User: The target is a bacterial Smr domain-containing protein.

Target sequence: MYAMINEIDLHGMTQIEAVEAFIQYYNRQVKNRDFSRIDVIHGYGSTGEGGALRLRIRSFLARHTDCLSFEPGESFRPGNPGQTLVFPSKALPDALDLLAEEILEYCATAKTLSKISGKFRRHGDVKIQASLKNLEKQGAITSFYKGQYRHYQASTASKH

Starting minibinder: DAEYIRRLEEVNEKYNQLLREEIAKHGEDAGETLAKKAEYIKLKVAEVKQIKKEHREELARRNQ

Modelled complex:
């Protein structure tokens, strides 16, 4: 019987697609109680892009080291800067939960719906409005009108 | 926020290195190594929580 390699290749994806695909793959493994190392292939250094996908993935991993640890591929000998090794400990927040966290951070000061939609346009208006509705229901964000425009502001009472 | 991300990366590397040192001393499967691994996870989670809290407080100060 051949050992399964936990590997995900993110080449060719946008940064948003890559993060979402990684979360989905990661959480599928954890749900199946598979905490084996995940080899994440993202590439490095290219003319005009400068390893942007690598930076996005590693910044994401750094923000979630309460759920996992990771090693840059170049830390080994010989180095492989085109990959990152991830060691799961527990599940990650799903993509919708992470969007909600980003919206709360952006709305630390009051923002119009138009500004929120523009900032997070890559996710689509349906996801943005669903996140705002859930956050408001949870009490994590409040809304109010200033003139004819609805504004949203994160509530200061919540901590997570 | 390059500083925030750098702090989180430093915590990740710190605990990775501490665990590597335990493995070198006692072996990966030794009871002391497994106990240290569990301890390091708890300590890492606490440090990450503190860094995130400080980051949220910094963002709030900038918005006042």
């Amino acid at each position: 019987m051949y050992a399964m390699i936990n590997e995900i290749d993110l080449h060719g994806m946008t940064q948003i697609e890559a993060v979402e695909a990684f979360i989905q793959y990661y959480n599928r493994q954890v749900k199946n109680r598979d905490f084996s190392r995940i080899d994440v292939i993202h590439g490095y250094g290219s003319t005009g892009e400068g390893g942007a996908l690598r930076l996005r993935i590693r910044s994401f991993l750094a923000r979630h080291t309460d759920c996992l640890s990771f090693e840059p591929g170049e830390s080994f000998r010989p180095g492989n800067p085109g990959q990152t090794l991830v060691f799961p400990s527990k599940a990650l927040p799903d993509a919708l939960d992470l969007l909600a966290e980003e919206i709360l951070e952006y709305c630390a000061t009051a923002k119009t719906l138009s500004k929120i939609s523009g900032k997070f346009r890559r996710h689509g208006d349906v996801k943005i409005q669903a996140s705002l509705k859930n956050l408001e229901k949870q009490g994590a964000i409040t809304s109010f009108y200033k003139g004819q425009y609805r504004h949203y502001q994160a509530s200061t009472a919540s901590k997570h | 926020d390059a500083e925030y991300i750098r702090r989180l990366e430093e915590v990740n590397e710190k605990y990775n290195q501490l665990l590597r040192e335990e493995i070198a001393k006692h072996g990966e499967d030794a009871g002391e190594t497994l106990a240290k691994k569990a301890e390091y996870i708890k300590l890492k989670v606490a440090e990450v929580k503190q860094i995130k809290k400080e980051h949220r407080e910094e963002l709030a100060r900038r918005n006042q």

Advisor: Every structure described here, and every gain, loss or lack of change in binding, is a computational estimate rather than a measurement.

User: The first trial is E13L. Binder Glu13, in helix 1, sits near the target's Glu71. Is the variant predicted to bind less well than the start?

Advisor: No, about as well. Leucine removes a pairing of negative charges but makes no lasting target contact, so relieving that repulsion seems insufficient alone. The start remains the running best.

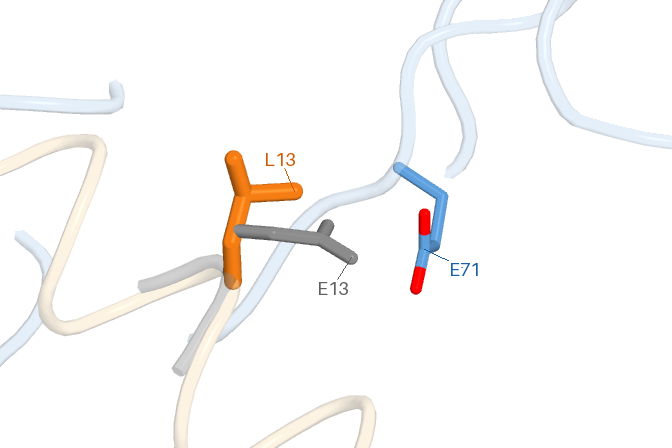
E13L beside target Glu71, with the old side chain gray, the new one orange and the target's residues blue. In every panel, a dashed line is a polar contact in that particular model; some don't hold up in repeat predictions, and the text doesn't count them.

User: Binder Asn12, in helix 1, rests against target Thr65 and Phe70 and hydrogen-bonds to the Phe70 backbone. Would ordering N12E give me a better predicted binder?

Advisor: No, a far worse one, with no reliable placement on the target. Asparagine's amide can donate a hydrogen bond and glutamate's carboxylate cannot, so the edit may break the backbone link while burying a charge.

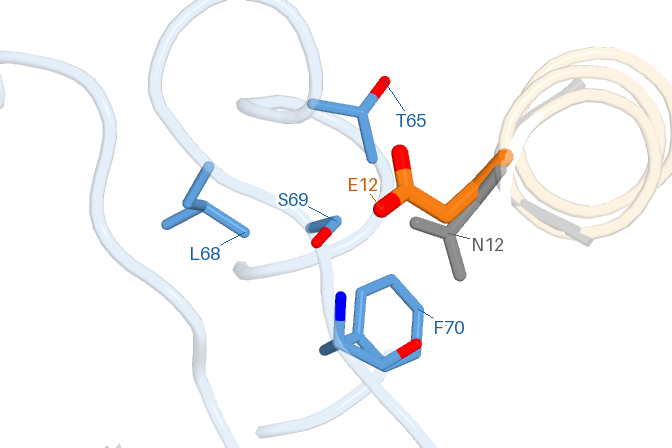
N12E overlaid on the earlier design's pose, with target Thr65, Leu68, Ser69 and Phe70.

User: Binder Tyr4, early in helix 1, only grazes target Arg63. Should Y4F go into the affinity-maturation round?

Advisor: Yes; it is predicted to boost binding, and it joins the running best. Phenylalanine lacks the hydroxyl but grazes Arg63 just as lightly, so the contacts don't explain the gain.

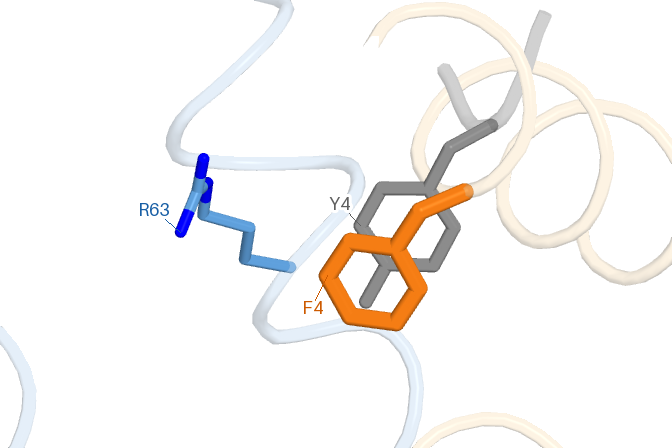
Y4F beside target Arg63.

User: Back to binder Glu13, near the like-charged target Glu71. Is E13F expected to bind less well than the running best?

Advisor: No, it is expected to bind better, and it is carried forward. Phe13 lies against target Phe70 and Pro72, while binder Asn12 trades its packing against target Thr65 for a hydrogen bond. An aromatic ring plausibly suits this nonpolar patch, which leucine did not engage.

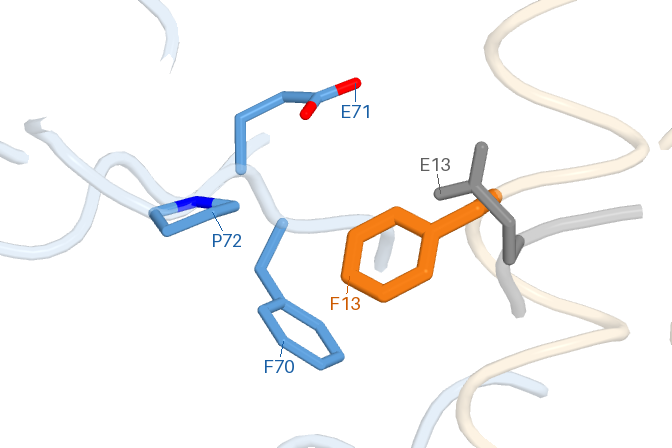
E13F with target Phe70, Glu71 and Pro72.

User: Binder Glu9, in helix 1, lightly brushes target Ala62 and Phe70. Would ordering E9L give me a better binder, by prediction, than I have now?

Advisor: No, a much worse one. The variant has no dependable modelled position on the target. Glutamate's faint contacts don't account for so large a loss.

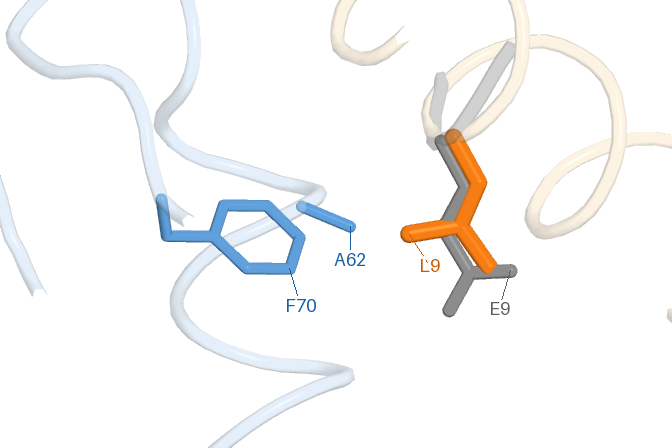
E9L overlaid on the earlier design's pose, with target Ala62 and Phe70.

User: In helix 2, binder Arg56 just reaches target His160. Should R56F go into the maturation round?

Advisor: Yes; computed binding improves, so the running best now carries Y4F, E13F and R56F. Phe56 settles against target Ala108 and Ala154. Their small nonpolar side chains probably suit a hydrophobic ring better than a charged arginine.

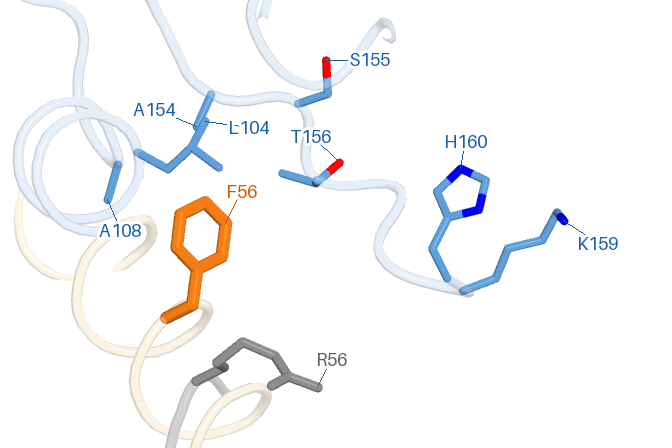
R56F with target residues including Leu104, Ala108, Ala154 and His160.

User: Binder Phe13 lies against target Phe70 and Pro72. Would F13L be predicted to bind less well than the running best?

Advisor: Yes, less well, so Phe13 stays. Leucine holds no steady contact, and binder Asn12 returns from hydrogen-bonding with target Thr65 to packing against it. Hydrophobicity alone appears insufficient at position 13.

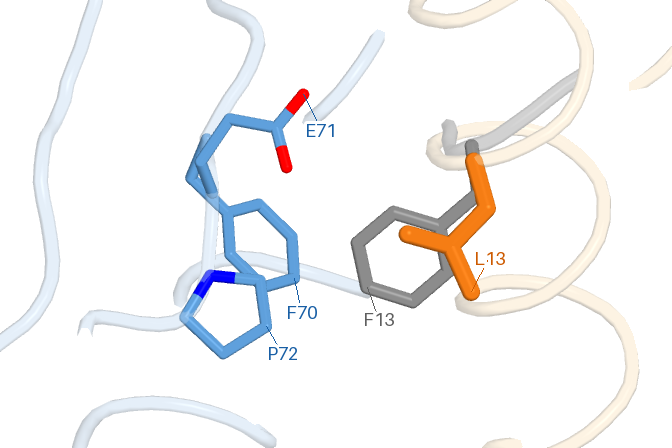
F13L with target Phe70, Glu71 and Pro72.

User: Binder Ile5, in helix 1, sits against target Ser59 and Arg63. Would ordering I5K get me a better binder?

Advisor: No, the prediction is far worse, and no convincing bound arrangement emerges. Lysine likely gives up isoleucine's compact packing and brings a positive charge close to Arg63.

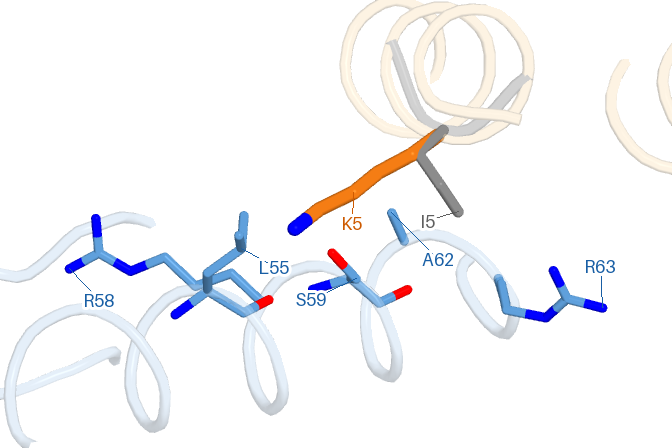
I5K overlaid on the earlier design's pose, with target residues including Arg58, Ser59 and Arg63.

User: One turn along, binder Leu8 contacts target Ala62 and Arg63. Does L8R belong in the maturation round?

Advisor: No; it is predicted to undermine binding severely, leaving the binder's placement uncertain. Leucine probably covers Ala62 and the nonpolar stem of Arg63, where arginine would add bulk and a repelling charge.

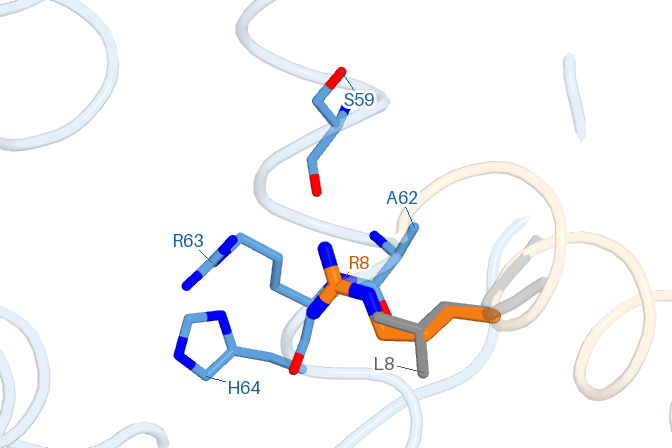
L8R overlaid on the earlier design's pose, with target Ser59, Ala62, Arg63 and His64.

User: F13W replaces the binder ring that meets target Phe70 and Pro72. Would modelled binding be weaker than for the running best?

Advisor: No, about the same, and Phe13 is kept. Tryptophan makes no persistent target contact, yet it avoids the loss seen with leucine. The position may favor aromatic side chains, though the contacts don't show why tryptophan keeps pace.

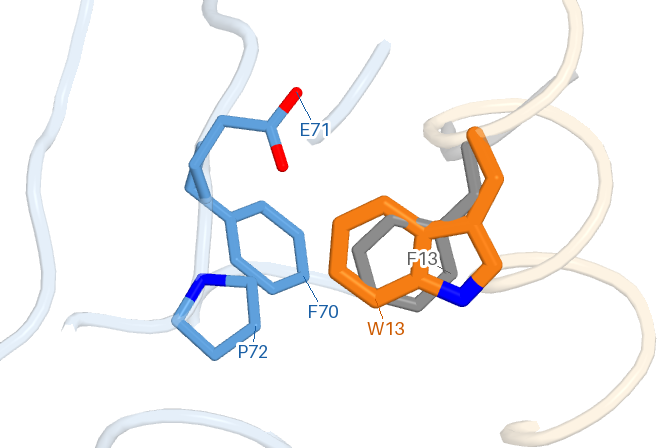
F13W with target Phe70, Glu71 and Pro72.

User: Binder Ala60, late in helix 2, rests on target Ala108. Would ordering A60K give me a better binder?

Advisor: No, an equivalent one by prediction, so Ala60 stays. Lysine keeps the Ala108 contact, and binder Phe56 also reaches target Thr156 and Ala157, without evident benefit. Lysine's stem may do the packing while its charge points into solvent.

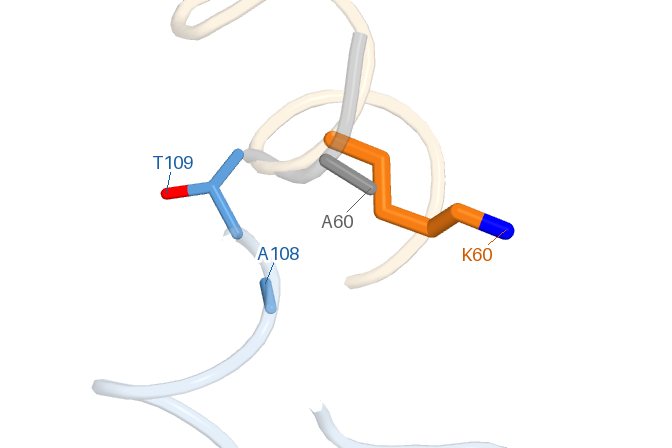
A60K with target Ala108 and Thr109.

User: Binder Lys44, in helix 2, hydrogen-bonds to the backbones of target Thr65 and Leu68. It also bonds to the Thr65 side chain and leans against that residue. Should K44E go into the round?

Advisor: No; predicted binding falls sharply, and the complex has no well-defined arrangement. Lysine can donate hydrogen bonds to this cluster of oxygens, whereas glutamate would probably be repelled by it.

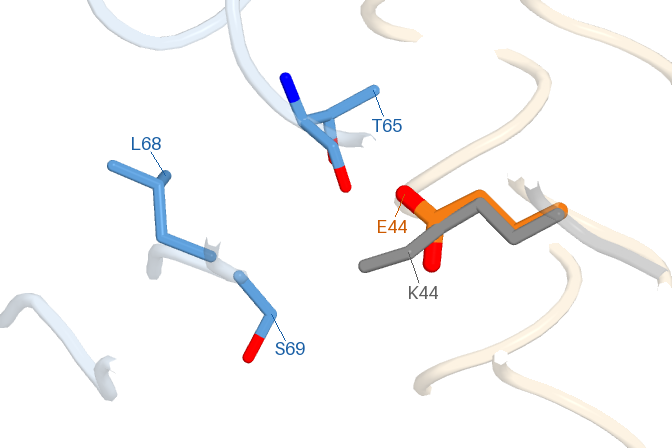
K44E overlaid on the earlier design's pose, with target Thr65, Leu68 and Ser69.

User: Binder Val48, in helix 2, presses against target Asp66. Is V48K expected to bind less well than the running best?

Advisor: Yes, far less well, with no trustworthy fit to the target. Although lysine could in principle pair with aspartate, it may be too long, and too costly to bury, in the space valine fills.

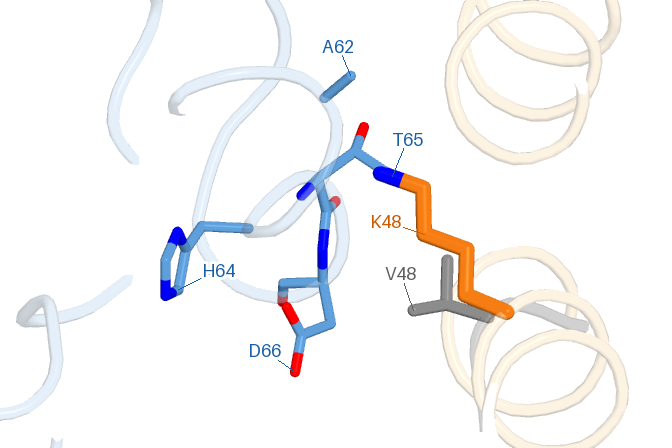
V48K overlaid on the earlier design's pose, with target Ala62, His64, Thr65 and Asp66.

User: Binder His55, in helix 2, hydrogen-bonds to target Glu105. Would ordering H55Y improve on what I have?

Advisor: No, it is computed to be equivalent, and His55 stays. Tyrosine only skims Glu105, and binder Lys52 loses its salt bridge to target Asp66. This suggests that neither the hydrogen bond nor the bridge is indispensable.

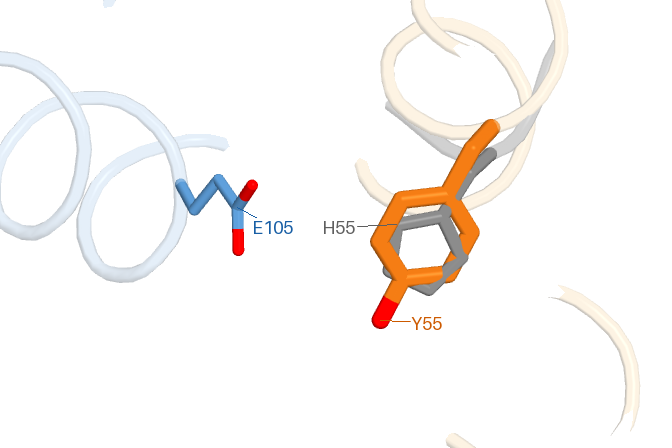
H55Y beside target Glu105.

User: Besides that bridge to target Asp66, binder Lys52 in helix 2 hydrogen-bonds to the backbone of target Arg63. Should K52E go into the maturation round?

Advisor: No; it is expected to weaken binding greatly, and the variant cannot be placed with confidence. Since H55Y tolerates losing the bridge, the likelier causes are repulsion from Asp66 and loss of the backbone hydrogen bond.

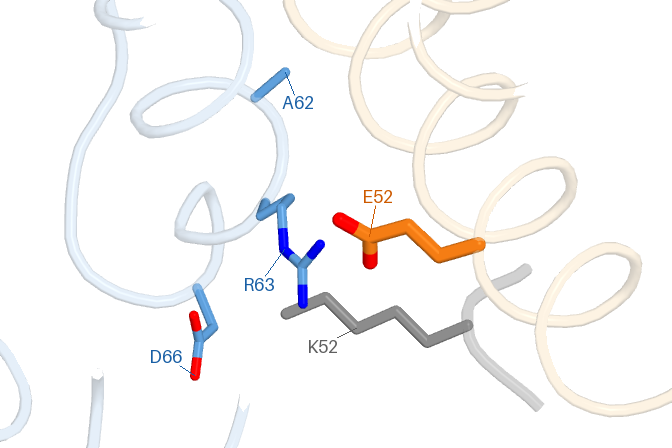
K52E with target Ala62, Arg63 and Asp66.

User: Binder Ile41, in helix 2, has a glancing contact with target Ser89. Would I41L be predicted to bind less well than the running best?

Advisor: No, about as well, so Ile41 remains. Leucine brushes target Asp66 and Ser89. Exchanging similar nonpolar side chains at the rim of the interface probably changes little.

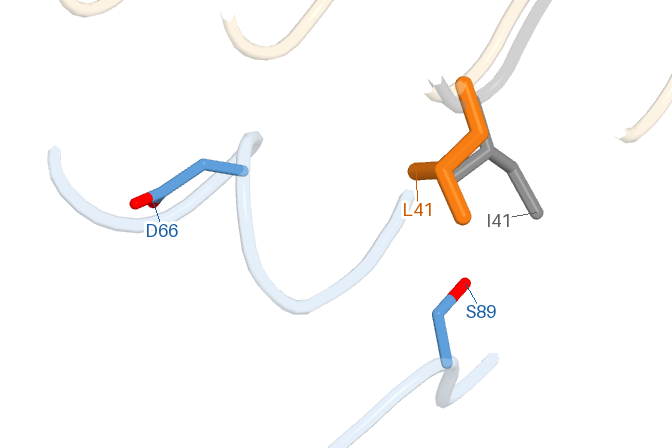
I41L with target Asp66 and Ser89.

User: Binder His26, in helix 1, has no consistent contact with the target. Would ordering H26N give me a better binder?

Advisor: No, the prediction is for an equivalent binder, and the edit is left out. Asparagine makes no consistent contact either, presumably because the position lies too far from the target.

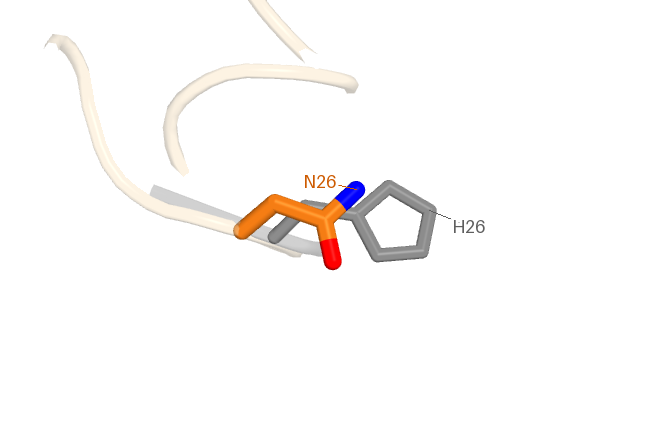
H26N, with no target residue near enough to be drawn.

User: In the running best, binder Glu9 lightly touches target Arg58, Ala62 and Phe70. Should E9W go into the maturation round?

Advisor: No; modelled binding is far worse. Tryptophan lies against target Arg58, Phe70 and Pro72, but binder Phe13 loses its contact with Phe70, so the two rings may compete. Because leucine also fares badly here, glutamate itself may matter, perhaps through a loose attraction to Arg58.

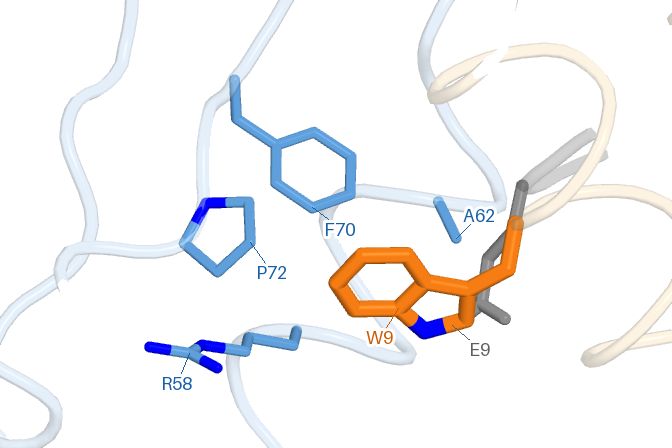
E9W with target Arg58, Ala62, Phe70 and Pro72.

User: Which design ranks best overall?

Advisor: The one carrying Y4F, E13F and R56F. It is predicted to bind far better than the start, with a confidently modelled interface.

Final sequence: DAEFIRRLEEVNFKYNQLLREEIAKHGEDAGETLAKKAEYIKLKVAEVKQIKKEHFEELARRNQ

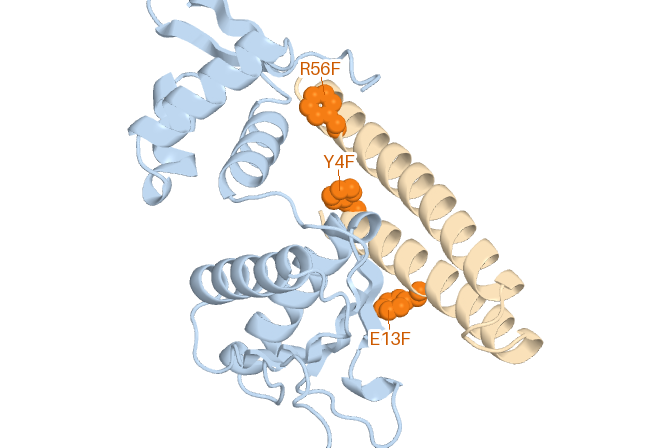
The whole final complex, with the target pale blue, the binder pale orange and side chains that differ from the start as orange spheres.

User: What does this target want from a binder?

Advisor: On binder helix 1, the predictions favor nonpolar Ile5 and Leu8 against target Ser59, Ala62 and Arg63, and the amide of Asn12 at the target's Phe70 backbone. They prefer an aromatic residue at position 13, where phenylalanine meets target Phe70 and Pro72. For less clear reasons, they also favor Phe4 and Glu9 in the binder. Binder Asn16 and Arg20 engage target Glu71, though no trial tests them.

On helix 2, they favor Lys44 and Lys52 as hydrogen-bond donors to the target backbone, compact Val48 against target Asp66, and hydrophobic Phe56 on target Ala108 and Ala154. The edits tried at binder positions 26, 41, 55 and 60 make little predicted difference.

The predictions argue against positive charges at binder positions 5, 8 and 48, glutamate at 12, 44 and 52, and large nonpolar replacements for Glu9, even one that adds contacts.